Designing a minibinder against an immunity protein 63 domain

The target is a bacterial immunity protein 63 domain-containing protein, and its binding site poses a mixed chemical problem. On a largely helical surface, aromatic rings and small hydrophobic side chains lie among asparagines, arginines and glutamates. A binder has to cover the nonpolar patches while giving the polar groups beside them either a partner or access to water.

The target sequence, which may be one domain of the protein, is: MPDFTRDEILLRACKALVYNFANQVEEGRDVVHTRTFNYFLHPEDRYVYYGASVSVTDETKNHPEHAVPCAVLINECFRLLKEDKLSHDQIAHLLKKHWKIVRITKEESKKLDFELGYKSKMPDGWSFEEGDTFERFKLGKSS

The starting binder, a helical protein of 65 residues, is: DLLDDLEEVFGKDIGEKLFKQIEKALNDDKDSDDSKFLRYNAKNMLKYVGKEYGSKEILDYLKKQ

Here is the predicted structure of the unmutated complex.
Amino acid sequence: MPDFTRDEILLRACKALVYNFANQVEEGRDVVHTRTFNYFLHPEDRYVYYGASVSVTDETKNHPEHAVPCAVLINECFRLLKEDKLSHDQIAHLLKKHWKIVRITKEESKKLDFELGYKSKMPDGWSFEEGDTFERFKLGKSS
Amino acid sequence: DLLDDLEEVFGKDIGEKLFKQIEKALNDDKDSDDSKFLRYNAKNMLKYVGKEYGSKEILDYLKKQ
């Protein structure tokens, strides 16, 4: 068995996902199911796990949160595939960059969901190609 | 075989999980939209592995499904 690093395994999975998305675009499908991640790789937290917020301790309840919501990941991959300006490998690297899970406290999760309204979107001005993966977690510092 | 090829591409841990999910999807013969979606995704994953890594065994397996 090859002994791949975590990064290599994640990239291989992202390339396979982008291949799947490309086939769906080619067949004219426009239904986006975030279950695609859950079906193939979402149960593999340890491959996409990045870390925990400083507020998380062994004694606090915590919650795994995608740094970039899965709906955004899928929609941006479909957009790039339709634009046909980037190669599948380039799109897979962008997907790998942003497919990260951070453990946050329940209080932080409520803030994202209800106080800031960022449960399913990134902040205005964020771009998939150039934006910071963790931008949702930085909000509130600059006010 | 299919499990060995998936483990060669994705490593033992992910390859084994993908194998189980792909087998479950392809053996589910329900005529629902959800089941058709899962079978479609499973077949595309197998096509990717077969094409990228040149596996005749995977492509032959797909023909039987």

Every structure and outcome here is a computed prediction, and binding has not been measured. Each mutant is made from the reference, meaning the best design so far, and compared with it. All mutations are in the binder.

E8L replaces Glu8, which sits in binder helix 1 against target Pro2. When it is applied, contact with the target should persist essentially unchanged. Leucine rests on the same proline, suggesting that this contact has little need of a charge. The starting design remains the reference.

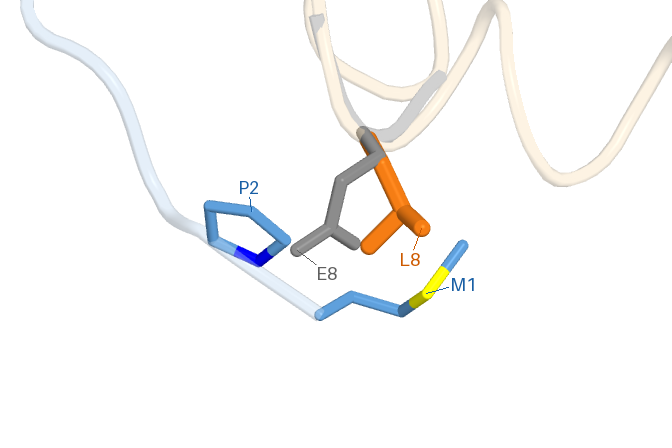
E8L beside target Met1 and Pro2, with the old side chain gray, the new one orange and target residues blue. In every panel, a dashed line is a polar contact in that particular model; the text counts only contacts that most of the models share.

F10E changes Phe10, a helix 1 ring lying against target Arg12 and Ala16. The predicted effect is that binding gets weaker, and Phe10 stays. The mutant cannot be placed reliably on the target. Glutamate might seem a natural partner for arginine, but the ring probably covers nonpolar surface, including the arginine's carbon chain, where a charge is costly to bury.

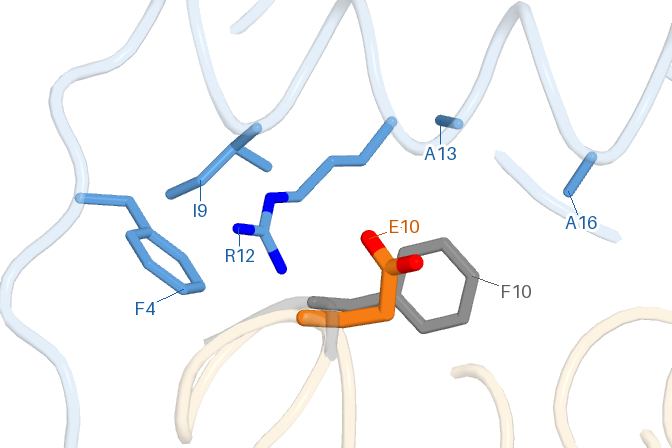
F10E laid onto the reference pose, near target Ile9, Arg12, Ala13 and Ala16.

Y40F removes the hydroxyl from Tyr40 in binder helix 3, which touches target Gln24, Glu27 and Arg29 and hydrogen-bonds to that glutamate. It is likely a setback and is dropped. The new contacts are uncertain, but since the ring survives, the missing hydrogen bond is the simplest explanation.

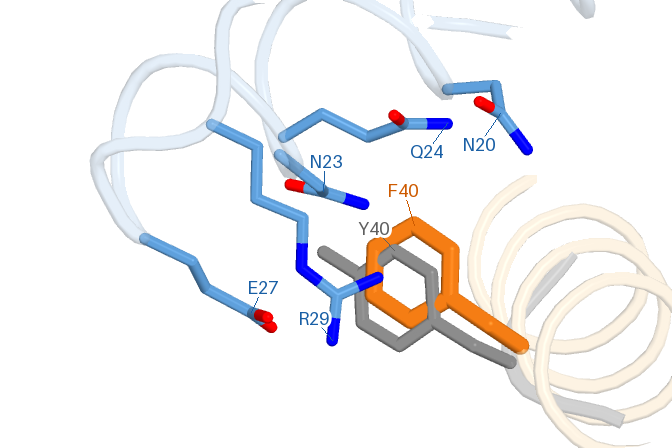
Y40F with target Gln24, Glu27 and Arg29.

N44Y alters Asn44, one turn along, which meets target Asn20 and hydrogen-bonds to target Asn23. With this mutation, contact with the target should weaken, so Asn44 is kept. No dependable bound arrangement emerges. Tyrosine may be too large for a place where small amides meet closely.

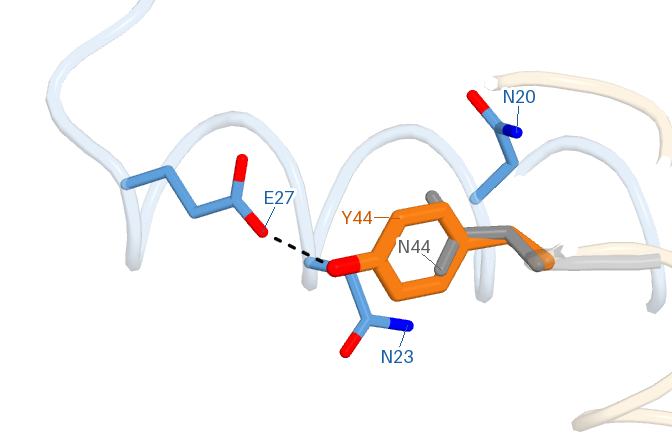
N44Y with target Asn20, Asn23 and Glu27.

K47T replaces Lys47, which lies against target Tyr19 from helix 3. Binding is predicted to get weaker, and the lysine stays. Threonine's placement is unresolved, though a short, branched residue plausibly lacks the reach to cover the ring and is also less comfortable in a helix.

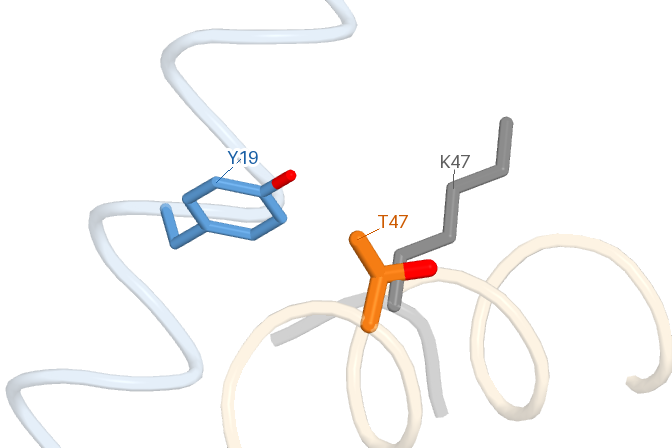
K47T beside target Tyr19.

N41K, A42N and K47H come together in helix 3. Binder Asn41 hydrogen-bonds to target Asn20 and touches target Phe40, binder Ala42 grazes target Tyr39, and binder Lys47 meets target Tyr19. The combination is likely a major setback and is discarded. It has no well-defined position on the target. Trading a hydrogen-bonding amide for a long cation could contribute, but the three effects cannot be separated.

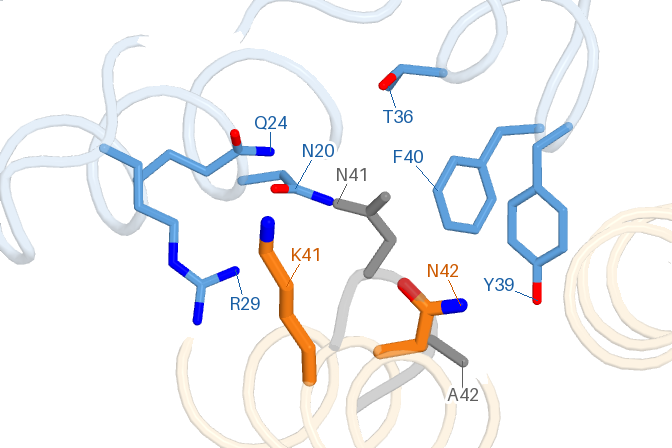
N41K and A42N laid onto the reference pose, near target Asn20, Tyr39 and Phe40.

E7I changes Glu7, the helix 1 neighbor of target Met1. Once it is applied, predicted binding should stay about the same, so the reference stands. Isoleucine only brushes target Pro2, while binder Lys17 picks up contacts with target His42 and Pro43. These shifts apparently bring no net benefit.

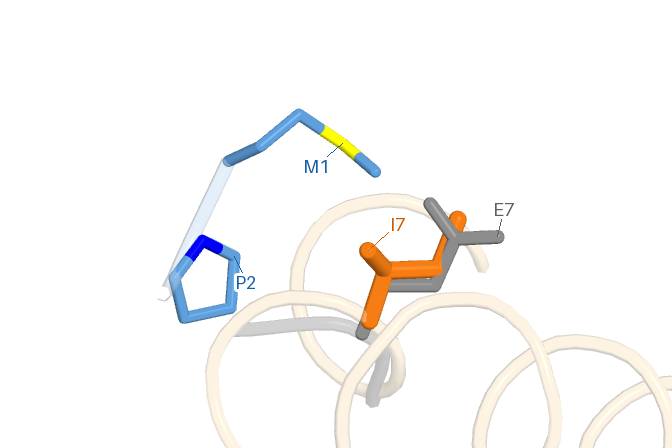
E7I with target Met1 and Pro2.

E7F puts a ring in place of the same glutamate next to target Met1. Binding is expected to get neither stronger nor weaker, and Glu7 is retained. Phenylalanine keeps the methionine contact. With acidic, branched and aromatic residues faring alike, this position probably contributes little.

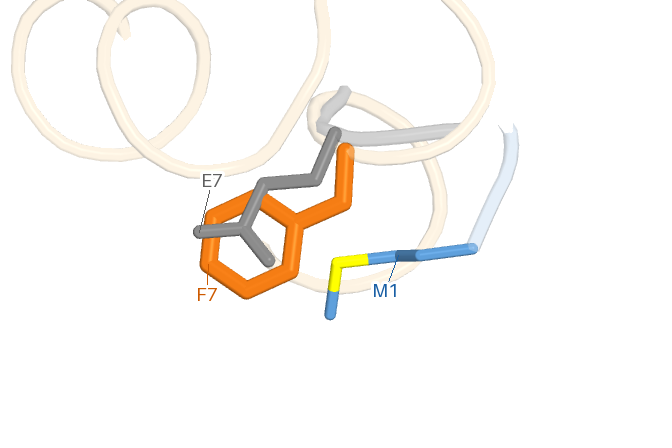
E7F beside target Met1.

N44H offers a smaller ring than tyrosine where binder Asn44 meets target Asn20 and Asn23. It is likely a setback and is not kept. The modelled complex is too uncertain to assign contacts. Histidine can form hydrogen bonds, so the result suggests that asparagine's size and geometry matter as well as its polarity.

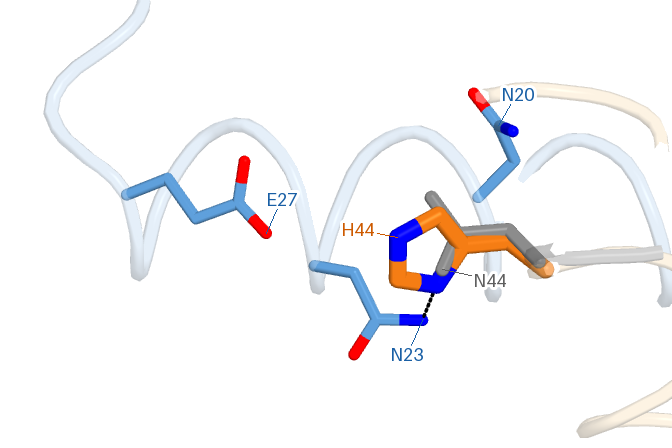
N44H with target Asn20, Asn23 and Glu27.

F10V swaps the binder ring against target Arg12 and Ala16 for a small hydrophobic residue. When it is applied, contact should weaken, leaving the reference unchanged. Valine's contacts cannot be established, but together with F10E it implies that the site rewards a broad nonpolar side chain.

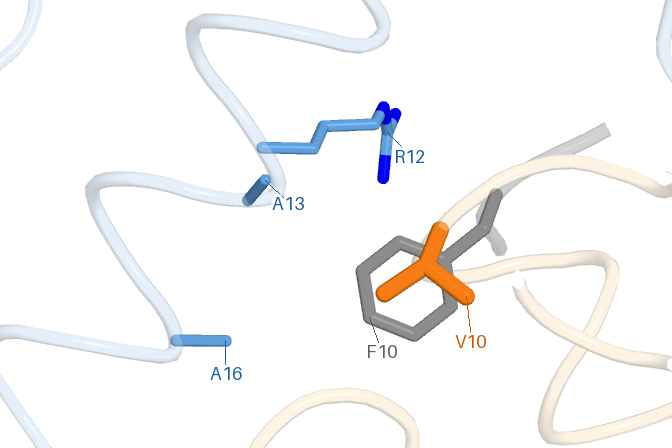
F10V with target Arg12, Ala13 and Ala16.

D34N, N41L and N44D alter three polar contacts of helix 3: the salt bridge from binder Asp34 to target Arg35, and the hydrogen bonds from binder Asn41 and Asn44 to target Asn20 and Asn23. The expected effect is that binding gets weaker, and none is adopted. No trustworthy structure results. Leucine's side chain cannot hydrogen-bond and the other two mutations change charge, so any of them might be responsible.

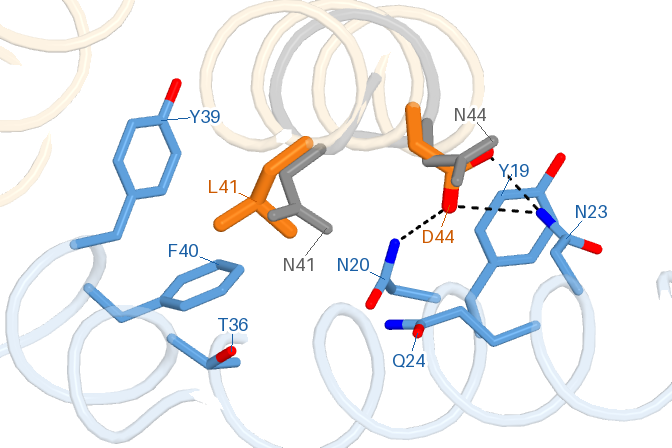
N41L and N44D with target Asn20, Asn23 and Phe40.

I14Q puts an amide in place of Ile14, which sits in binder helix 2 against target Ile9, Leu41 and Tyr47. It is likely an improvement, and this mutant becomes the reference. Glutamine keeps only the contact with target Ile9, so the contacts do not explain the gain. Its greater tendency to form a helix is one possible contribution.

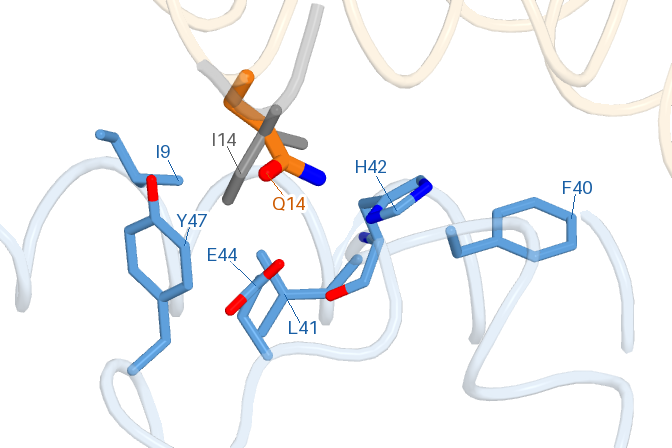
I14Q with target Ile9, Leu41, His42 and Tyr47.

F10L, L38M and Y48R span helices 1 and 3. In the new reference, binder Phe10 touches target Arg12, binder Leu38 touches target Tyr39, and binder Tyr48 lies across target Lys15, Ala16 and Tyr19. With all three applied, contact should weaken greatly, and they are set aside. The binder's position becomes uncertain. Losing two rings and adding a positive charge near a target lysine are plausible causes, neither tested alone.

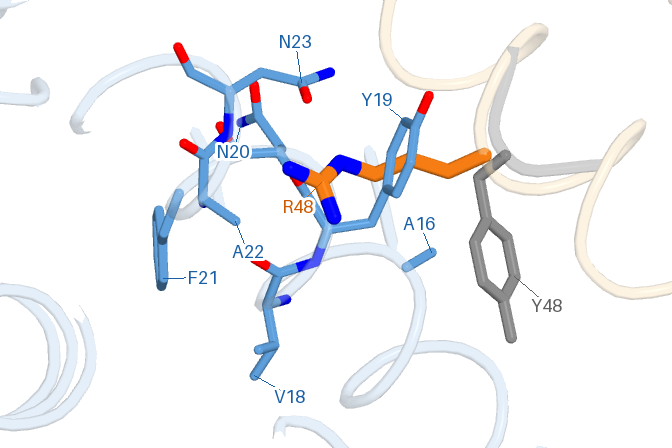
Y48R laid onto the reference pose, near target Ala16, Tyr19 and Asn20.

N41P replaces the binder asparagine that bonds to target Asn20 and touches target Phe40. Binding is expected to get weaker, so Asn41 stays. Proline meets target Thr36 and Phe40, and its backbone hydrogen-bonds to target Asn20, but binder Asn44 loses the bond it makes to that residue in the reference. Proline lacks a backbone NH and may distort helix 3 enough to disturb this network.

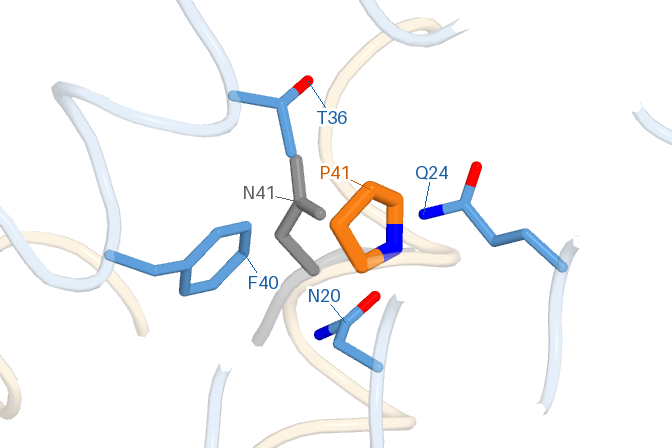
N41P with target Asn20, Thr36 and Phe40.

G11W, N41S and N44S enlarge a binder loop glycine that skims target Pro2 and Phe4, and shorten both asparagines facing target Asn20 and Asn23. The set is likely a severe setback and is not carried forward. Its contacts cannot be read with confidence. The serines may fall short of their partners, or tryptophan may strain a loop suited to glycine.

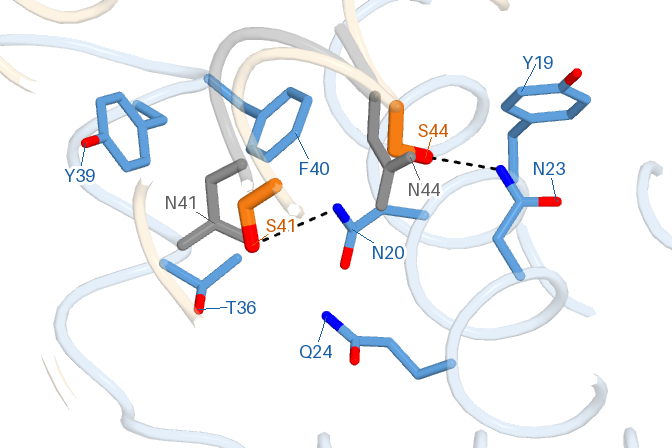
N41S and N44S with target Asn20, Asn23 and Phe40.

D34N, Y40L and Y48R run along helix 3. Binder Asp34 only just reaches target Arg35 in this reference, binder Tyr40 bonds to target Glu27, and binder Tyr48 covers target Lys15, Ala16 and Tyr19. When they are applied, contact should weaken sharply, so the reference holds. No reliable complex is predicted. Y40L removes the hydroxyl already implicated by Y40F, and Y48R now appears in two large predicted losses, although always in company.

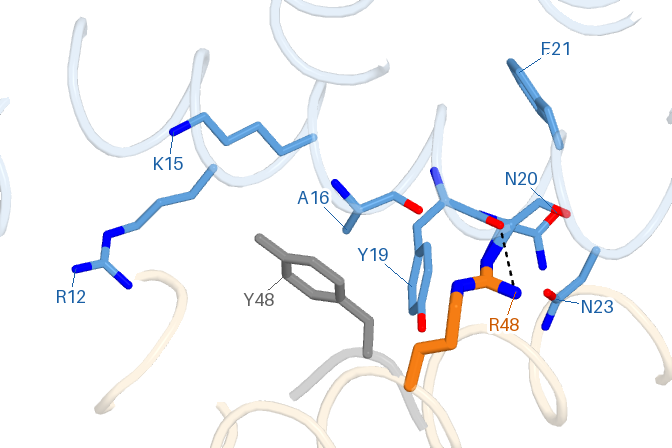
Y48R with target Arg12, Lys15, Ala16 and Tyr19.

K17F replaces Lys17 in binder helix 2, which forms a salt bridge with target Glu44 but also lies near the positive target Arg46. The predicted effect is that binding gets much stronger, making this mutant the reference. Phenylalanine settles against target Tyr39 and His42, and binder Glu8 regains its contact with target Pro2. Aromatic packing and relief of charge repulsion probably outweigh the lost salt bridge.

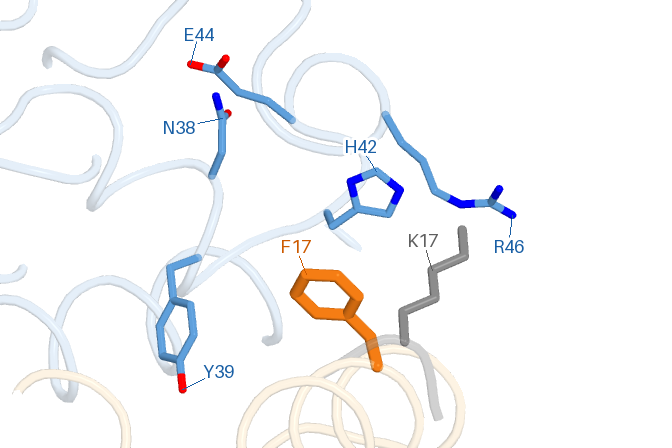
K17F with target Tyr39, His42, Glu44 and Arg46.

D34E, F37E and M45L all fall in helix 3. Binder Asp34 now forms a salt bridge with target Arg35, binder Phe37 rests on target His33 and Thr36, and binder Met45 touches target Ala16 and Phe40. Together they are likely an improvement, and all three join the reference. Binder Glu37 takes over the salt bridge, Glu34 lies against the same arginine, and Leu45 keeps the contact with target Phe40. Two flexible acids may suit the arginine well, although the leucine could also account for the gain.

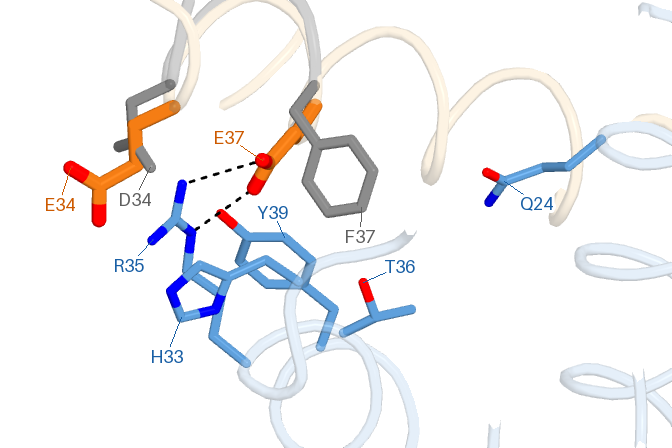
F37E and D34E with target His33, Arg35 and Thr36.

F10I, D13E and E37F involve all three helices. Binder Phe10 lies on target Arg12 and Ala16, while binder Asp13 and Glu37 form salt bridges with target Arg46 and Arg35, respectively. With these mutations, contact should weaken greatly, and they are rejected. Binder Ile10 scarcely reaches target Phe4 and Ile9. Binder Glu13 keeps its bridge and bonds to target Tyr47, and binder Phe37 trades its bridge for contacts with target His33, Arg35, Thr36 and Tyr39. Elsewhere in the binder, Asn44 gains a bond to target Asn20, but Phe17 leaves target Tyr39 and Glu34 leaves target Arg35. Losing the ring at position 10 is a reasonable suspect given the single mutants there, and the lost salt bridge may add to it.

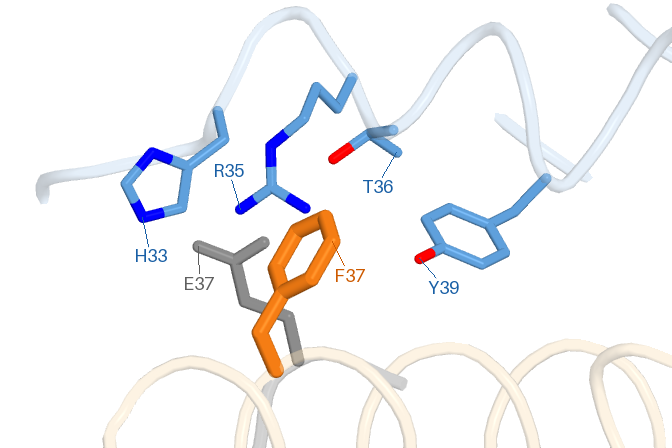
E37F with target His33, Arg35, Thr36 and Tyr39.

The best design overall carries I14Q, K17F, D34E, F37E and M45L. Its interface is modelled with confidence, and it is predicted to bind far better than the starting design.

Its sequence is: DLLDDLEEVFGKDQGEFLFKQIEKALNDDKDSDESKELRYNAKNLLKYVGKEYGSKEILDYLKKQ

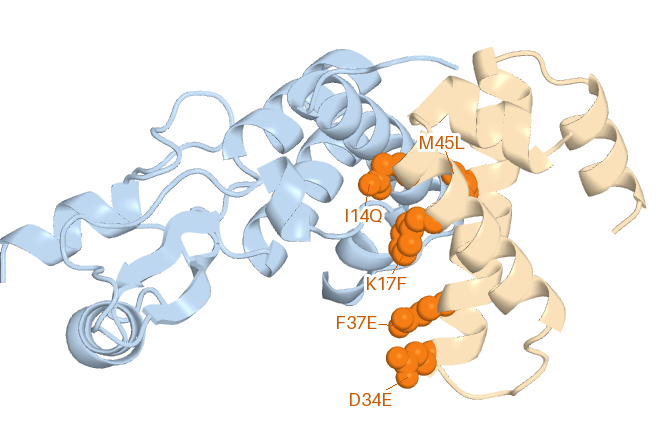
The whole final complex, with the target pale blue, the binder pale orange and side chains that differ from the start as orange spheres.

The predictions favor aromatic side chains at three binder positions: Phe10 against target Arg12 and Ala16, Phe17 against target Tyr39 and His42, and Tyr40 with its hydroxyl bonded to target Glu27. They also favor compact amides, with binder Asn41 and Asn44 facing target Asn20 and Asn23, and the long chain of binder Lys47 on target Tyr19. Glutamine is preferred to isoleucine at binder position 14, where in the final model it hydrogen-bonds to target Tyr47 and the backbone of target His42.

Less certain, because they are varied only in combination, are the binder acids at 34 and 37 beside target Arg35, the acid at 13 beside target Arg46, and the nonpolar cover from binder Leu38, Leu45 and Tyr48. Binder positions 7 and 8 appear tolerant. Within the binder, the predictions argue against a small or charged residue at 10, a positive charge at 17, loss of the hydroxyl at 40, proline at 41, a ring at 44 and a short, branched residue at 47.